Scientist: The antibody Fv covers a helix, an adjoining loop and a strand on the putative Se/S carrier protein-like domain-containing protein from Fermentibacteria bacterium.

The target is: MADHLYMIFKSMTHVLSAERTARKSGIFCRMVPIPREISTDCGMCISVKTQDGPAFLDAVKEKGLEPERVEEHEGSGPKSRCYYS

The starting Fv is: VH: DVQLQESGPSLVKPSQTLSLTCSVTGDSITSGYWSWIRKFPGNRLEYMGYVDDEGGTYYNPSLKSRISITRDTSKNQYYLDLNSVTTEDTATYYCANRTLNYWGQGTLVTVSA VL: DIVLTQSPATLSVTPGNSVSLSCRASQSVSLLLHWYQQKSHESPRLLIKYARFPESGIPSRFRGRGRGTRFRLSINSVETEDFGMYFCQQSAGLLYTFGGGTKLEIK

Here is the predicted structure of the unmutated complex.
């Protein structure tokens, strides 16, 4: 089982609201760049430890903040960063 | 603990409006999103729509001309109205929260002349 | 609409044996796939949320796996209380959809 889940939202406003909601509920999460393996577009998402994923998802869905995707990948975090050239 | 209970008539005539009530205890309906789901004979489940924490709604597009979901926050209840019913609307109707981990017991509504 | 296809439609099993139920989505739902049990004359009961996470109070013999478009629910050492209908449901779209169900029955 992967160490972290990545919560992809449709906008930066949703990401910020989801982070705030998790913080109010005492759930640790990090705002990180979307891993390139998940999306070629630059953007931010929320990373949570896998064990905290269900609590995070339930809390944000109660506030109407549904992620459009929940992804995992193997390893302890994202393998790449978004690049602008 | 959150509990939900459906109430309303078990028999409705074709062309009438099917009206159901969901009574919620253990939480305020203004703190979450609340759903209606139905199960047809033959085990097909259909998500009908929800009312949100501010009274806004979302409806299944296949129902949107006939469905209304409303609430009364002072009674901690929310409601389903389904207009112009036919026998094809015969189903067991459930209320549930948005994450679908709390369900009412369900109420069978038969649409028959 | 995201279509969920469950197979088999009916699964006959002797108590004590293990089974695996399948759910296929018409497009990726990432991990936003959930499993429910429904016994006769009861409401659906959430078993597994987000593909792999048991709901509180669910016996450890129920396990979910999969991501994207292909998902499975495993029941190790089926008990007599496990017979009934099993449904998958996706929450990736605003419109939730359900699979057609798998009936688990005694062999």
């Amino acid at each position: 089982m992967a160490d972290h889940l990545y919560m992809i939202f449709k906008s930066m406003t949703h990401v910020l609201s989801a982070e705030r909601t998790a913080r109010k509920s005492g759930i640790f999460c990090r705002m990180v760049p979307i891993p390139r393996e998940i999306s070629t577009d630059c953007g931010m998402c929320i990373s949570v430890k896998t064990q905290d994923g269900p609590a995070f998802l339930d809390a944000v869905k109660e506030k109407g903040l549904e992620p459009e995707r929940v992804e995992e990948h193997e390893g302890s975090g994202p393998k790449s960063r978004c690049y602008y050239s | 603990d959150v509990q939900l209970q459906e109430s309303g008539p078990s028999l409705v005539k074709p062309s009438q409006t099917l009206s159901l009530t969901c009574s919620v205890t253990g939480d305020s309906i203004t703190s979450g999103y609340w759903s209606w789901i139905r199960k047809f004979p033959g085990n097909r489940l259909e998500y009908m729509g929800y009312v949100d924490d501010e009274g806004g709604t979302y409806y299944n597009p296949s129902l949107k001309s006939r469905i209304s979901i409303t609430r009364d926050t002072s009674k901690n209840q929310y409601y389903l109205d389904l207009n112009s019913v036919t026998t094809e609307d015969t189903a067991t109707y459930y209320c549930a929260n948005r994450t679908l981990n709390y369900w009412g017991q369900g109420t069978l509504v038969t649409v028959s002349a | 609409d995201i279509v969920l296809t469950q197979s088999p439609a009916t699964l006959s099993v002797t108590p004590g044996n293990s089974v695996s139920l399948s759910c296929r989505a018409s497009q990726s739902v990432s991990l936003l796939l959930h499993w429910y049990q429904q016994k006769s004359h009861e409401s659906p009961r959430l078993l597994i949320k987000y593909a792999r996470f048991p709901e509180s109070g669910i016996p450890s013999r129920f396990r979910g796996r999969g991501r994207g478009t292909r998902f499975r629910l495993s029941i190790n050492s089926v008990e007599t209380e496990d017979f009934g209908m099993y449904f998958c449901q996706q929450s990736a779209g605003l419109l939730y959809t359900f699979g057609g169900g798998t009936k688990l029955e005694i062999k």

How do they meet?

Colleague: The light chain (LC) lies across the target's helix, around P54 and D58, and its strand, around V70. The heavy chain (HC) covers the helix end and loop, from K61 to E66. Numbering is sequential along each chain, and residues without HC or LC belong to the target. Every verdict on binding is a prediction from a modeled interface, with structures and outcomes both computed, not measured. Each step builds on the incumbent, the best design so far, and is compared with it.

Scientist: What happens with LC S30->A and LC F53->Q?

Colleague: The result is a poorer predicted binder. Alanine lacks serine's hydrogen bond to the V70 backbone, and glutamine only grazes P54, where phenylalanine rests against L5, T50 and P54. The pose shifts, breaking the backbone hydrogen bond between LC L31 and V70.

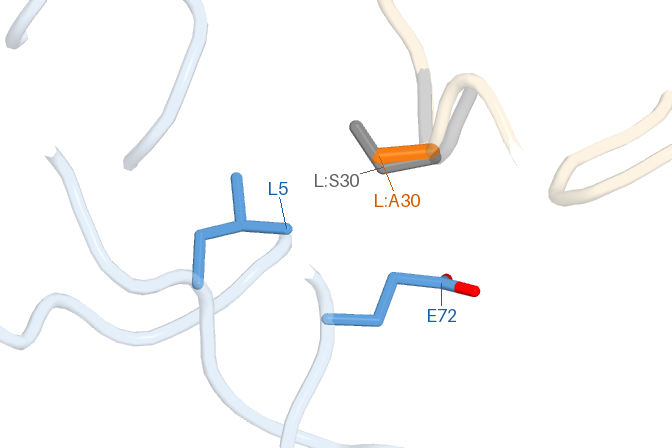
LC S30->A near target L5 and E72, with the old binder overlaid on the new pose, the old side chain gray, the new orange and target residues blue. The close-ups each come from a single predicted structure, whose polar contacts are dashed; only those that persist from model to model count as bonds in the text.

Scientist: And LC S30->I with LC L31->I?

Colleague: That is a far poorer predicted binder, with no reliable pose. Both original residues hydrogen-bond to the V70 backbone, and isoleucine's branching near the main chain may hinder that close approach.

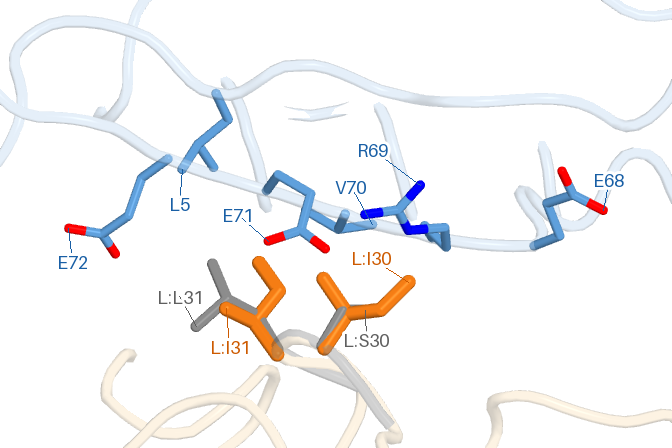
LC S30->I and LC L31->I, overlaid on the earlier pose beside target R69, V70 and E71.

Scientist: How about HC S31->H with LC L32->M?

Colleague: This too is a far poorer predicted binder. Histidine brushes G64, where serine has no steady contact, and methionine keeps leucine's packing against R69 and V70. LC L31 loses its backbone bond to V70, which may contribute.

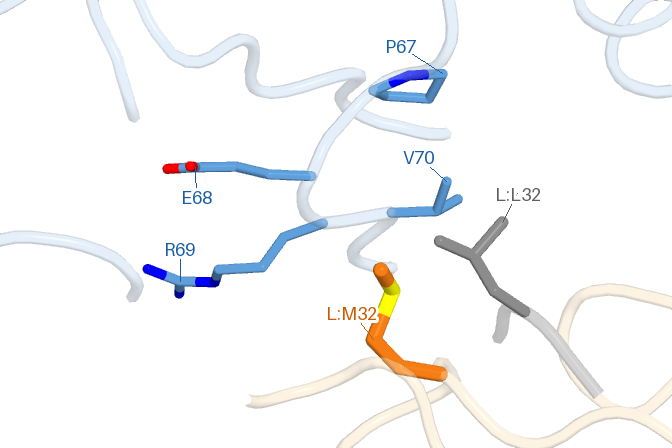
LC L32->M beside target P67, E68, R69 and V70.

Scientist: What does LC Y50->M do?

Colleague: It gives a better predicted binder, which becomes the incumbent. Tyrosine touches P54 and L57 and hydrogen-bonds to D58. Methionine gives up that bond but adds G53 and V70, suggesting that an aliphatic chain fits this nonpolar patch better. LC K49 also gains contact with P54, and LC Y96 a hydrogen bond to E66.

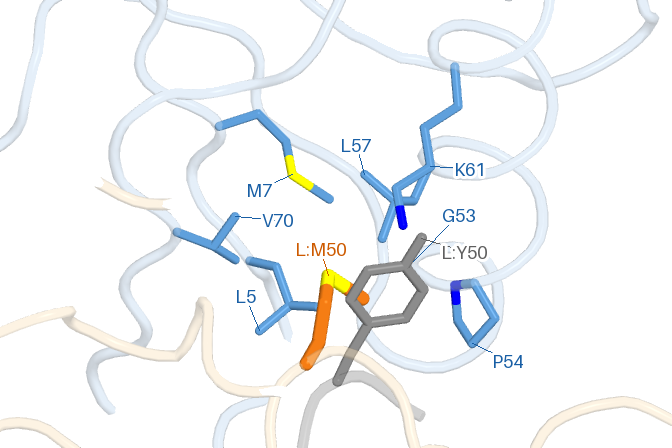
LC Y50->M among target G53, P54, L57 and V70.

Scientist: And LC Y96->R?

Colleague: The mutation yields a far poorer predicted binder. Arginine might seem a natural replacement for a tyrosine bonded to acidic E66, but no dependable pose emerges. Shape may matter more than charge here.

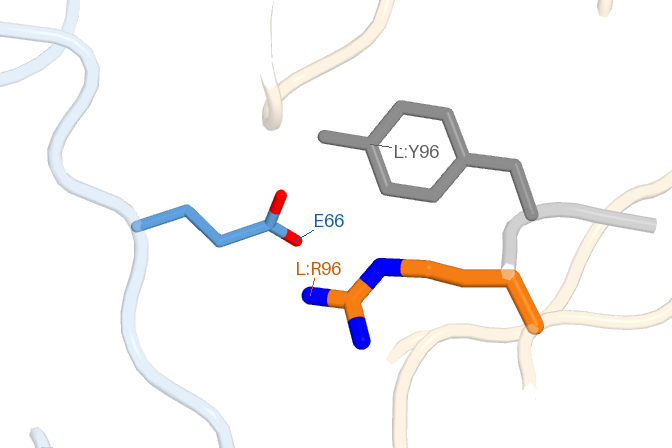
LC Y96->R beside target E66.

Scientist: What about LC L31->T with LC F53->L?

Colleague: A far poorer predicted binder results, and its placement is uncertain. Both side chains shrink, possibly weakening the original packing against V70 and against L5, T50 and P54.

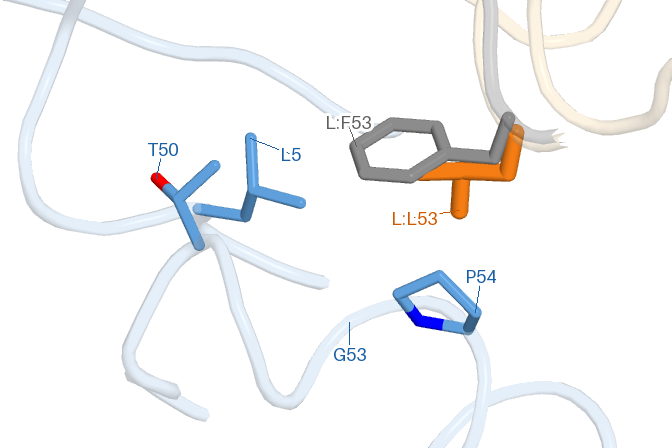
LC F53->L, overlaid on the earlier pose near target L5, T50 and P54.

Scientist: Suppose the step is LC S30->G with LC Y96->N?

Colleague: It is a far poorer predicted binder, lacking a trustworthy pose. Glycine removes the hydroxyl that bonds to V70, and asparagine may be too short to reach E66 as tyrosine does.

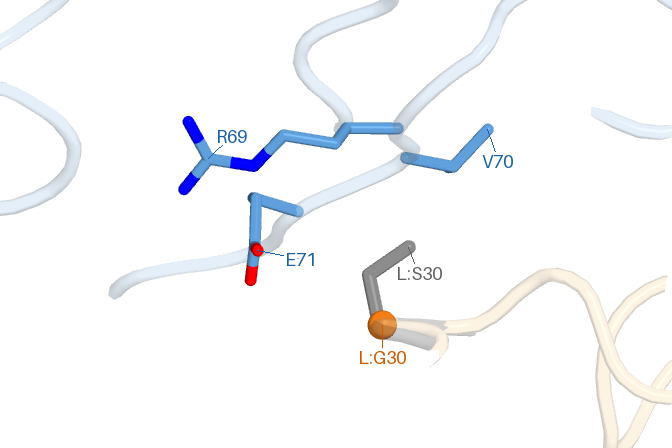
LC S30->G, overlaid on the earlier pose near target R69, V70 and E71.

Scientist: And LC L31->G with LC Y96->D?

Colleague: Again, a far poorer predicted binder with no settled pose. Glycine has no side chain to lay against V70, while aspartate could repel E66, tyrosine's partner.

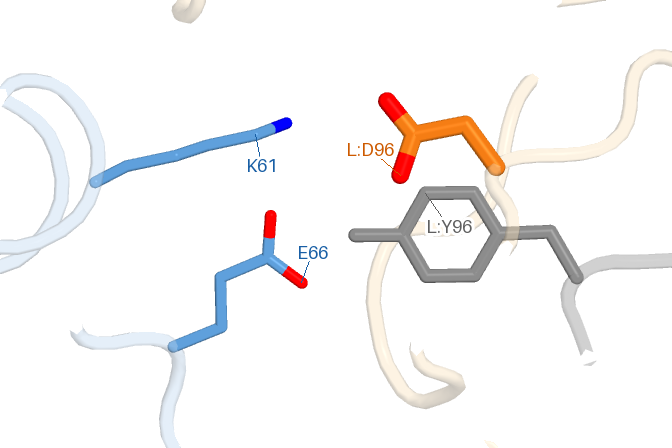
LC Y96->D near target K61 and E66.

Scientist: What comes of HC G32->K with HC T99->V?

Colleague: The pair makes a better predicted binder, and both mutations join the incumbent. Lysine lies against E62, which glycine scarcely reaches. Valine, with a methyl replacing threonine's hydroxyl, extends the packing from K61 to D58 and E62. HC N97 gains a hydrogen bond to E62 and HC S31 a backbone one to K63, though LC M50 leaves V70. Fuller coverage of the helix probably helps, but neither mutation can be credited alone.

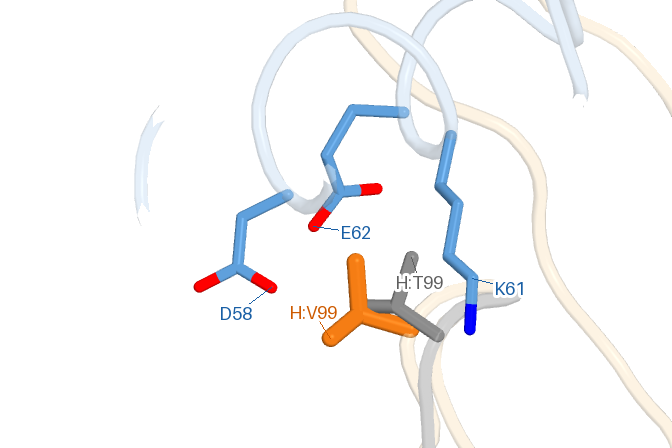
HC T99->V near target D58, K61 and E62, with the old binder overlaid on the new pose.

Scientist: How does LC S30->W fare?

Colleague: It is a poorer predicted binder. Tryptophan retains contact with R69 but loses serine's packing and hydrogen bond at V70. The neighboring backbone bond from LC L31 goes too, so the bulky ring may displace this loop.

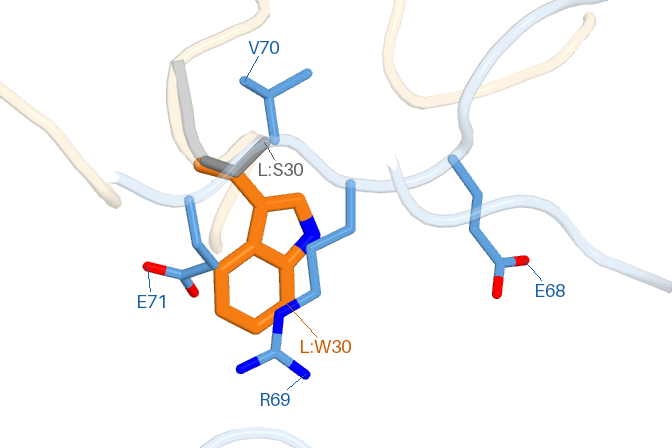
LC S30->W beside target E68, R69, V70 and E71.

Scientist: And HC V99->I with LC L31->Y?

Colleague: Together they give a poorer predicted binder. Isoleucine touches the same residues as valine. Tyrosine reaches E71 and hydrogen-bonds to E72, but lacks leucine's backbone bond to V70. The HC N97 bond to E62 and a salt bridge from LC R67 to E72 also disappear, apparently outweighing the gains.

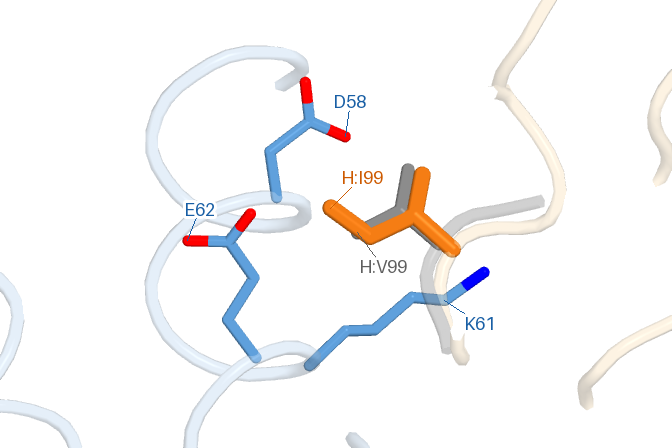
HC V99->I beside target D58, K61 and E62.

Scientist: What about HC D52->S with LC M50->L?

Colleague: This is a better predicted binder, so both are carried forward. Leucine keeps methionine's contacts with G53, P54 and L57 and recovers V70. Neither residue at HC 52 touches the target steadily. Improved nonpolar packing is a plausible cause, though this step does not isolate it.

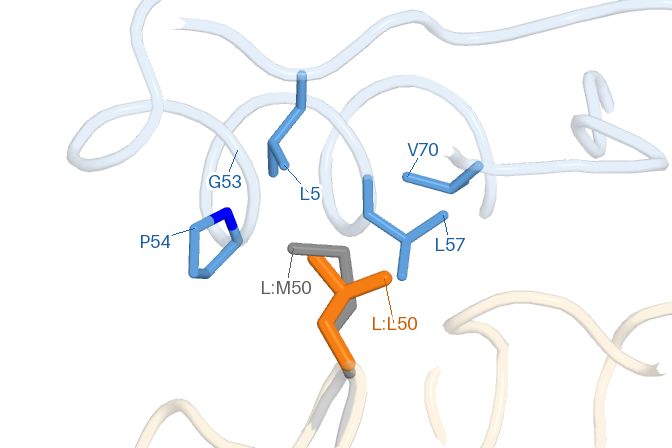
LC M50->L among target G53, P54, L57 and V70.

Scientist: And HC Y33->Q with LC S91->W?

Colleague: They produce a far poorer predicted binder. Glutamine engages E62 but abandons tyrosine's packing on K63 and G64. Tryptophan trades serine's hydrogen bond to K61 for contact with L57 and K61. LC L32 meanwhile loses L57 and E68, perhaps through crowding.

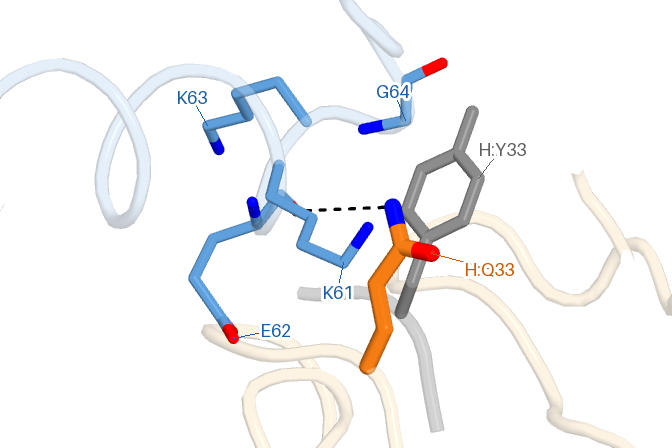
HC Y33->Q near target E62, K63 and G64.

Scientist: What follows from HC Y33->H with LC R52->L?

Colleague: It is a comparable predicted binder, and the incumbent stays. Histidine preserves tyrosine's backbone bond to E62 and its packing on K63 and G64, suggesting that another flat ring can serve. Leucine exchanges arginine's salt bridge with E72 for contact with M1.

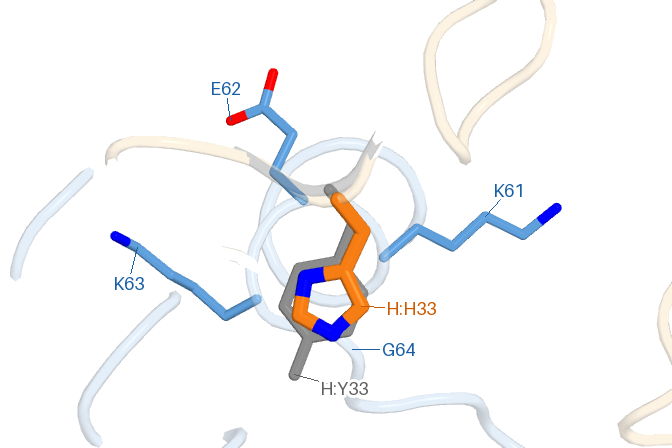
HC Y33->H near target E62, K63 and G64.

Scientist: And HC Y33->R with LC F53->N?

Colleague: That combination is a far poorer predicted binder. Arginine largely keeps tyrosine's contacts, but asparagine holds only P54, losing phenylalanine's L5 and T50. HC S31 also loses its backbone bond to K63. Either loss could matter.

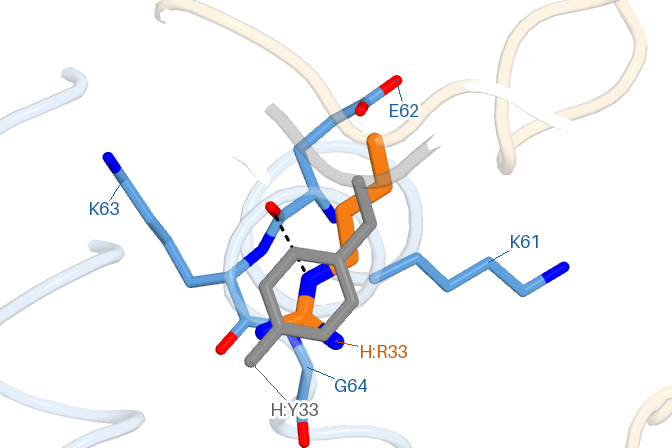
HC Y33->R near target E62, K63 and G64.

Scientist: How about LC L31->F with LC L32->D?

Colleague: The variant is a far poorer predicted binder and cannot be placed reliably. In the incumbent, LC L32 nestles against L57 and P67 through V70, where burying a charge is probably costly. Phenylalanine may also disturb the LC L31 backbone bond to V70.

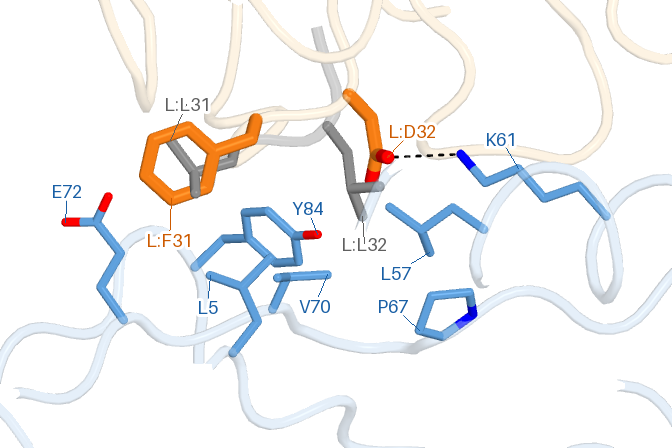
LC L32->D and LC L31->F near target L57, P67, V70 and E72.

Scientist: Which design is best overall?

Colleague: The one carrying HC G32->K, HC D52->S, HC T99->V and LC Y50->L, reached by way of methionine. It is a far better predicted binder than the start, with a confidently modeled interface.

Its sequence is: VH: DVQLQESGPSLVKPSQTLSLTCSVTGDSITSKYWSWIRKFPGNRLEYMGYVSDEGGTYYNPSLKSRISITRDTSKNQYYLDLNSVTTEDTATYYCANRVLNYWGQGTLVTVSA VL: DIVLTQSPATLSVTPGNSVSLSCRASQSVSLLLHWYQQKSHESPRLLIKLARFPESGIPSRFRGRGRGTRFRLSINSVETEDFGMYFCQQSAGLLYTFGGGTKLEIK

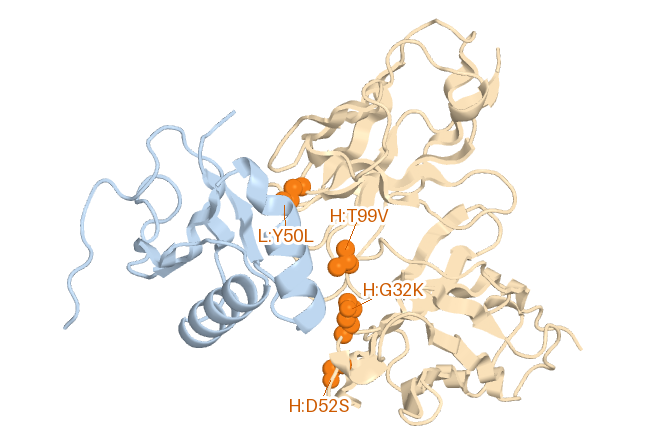
The final complex, with the target pale blue, the binder pale orange and side chains differing from the start as orange spheres.

Scientist: So what does this target want from a binder?

Colleague: Along the strand, the predictions favor hydrogen bonds to the V70 backbone, made by the small hydroxyl side chain of LC S30 and the main chain of LC L31, with nonpolar LC L32 alongside. Around P54 and L57, they favor an aliphatic residue at LC 50 and the ring of LC F53.

At the helix end, they favor HC K32 and HC V99 together, with a flat ring at HC 33. The best design also keeps polar partners for the target's charges: LC K49 for D58, LC S91 for K61, HC N97 for E62, and HC R98 and LC Y96 for E66.

They disfavor bulk at LC 30 and arginine at LC 96. Every replacement of LC L31, LC L32 or LC F53 also accompanies poorer predicted binding, though always alongside another mutation. Above all, the predictions argue against gaining side-chain contacts at the cost of the backbone bonds to V70.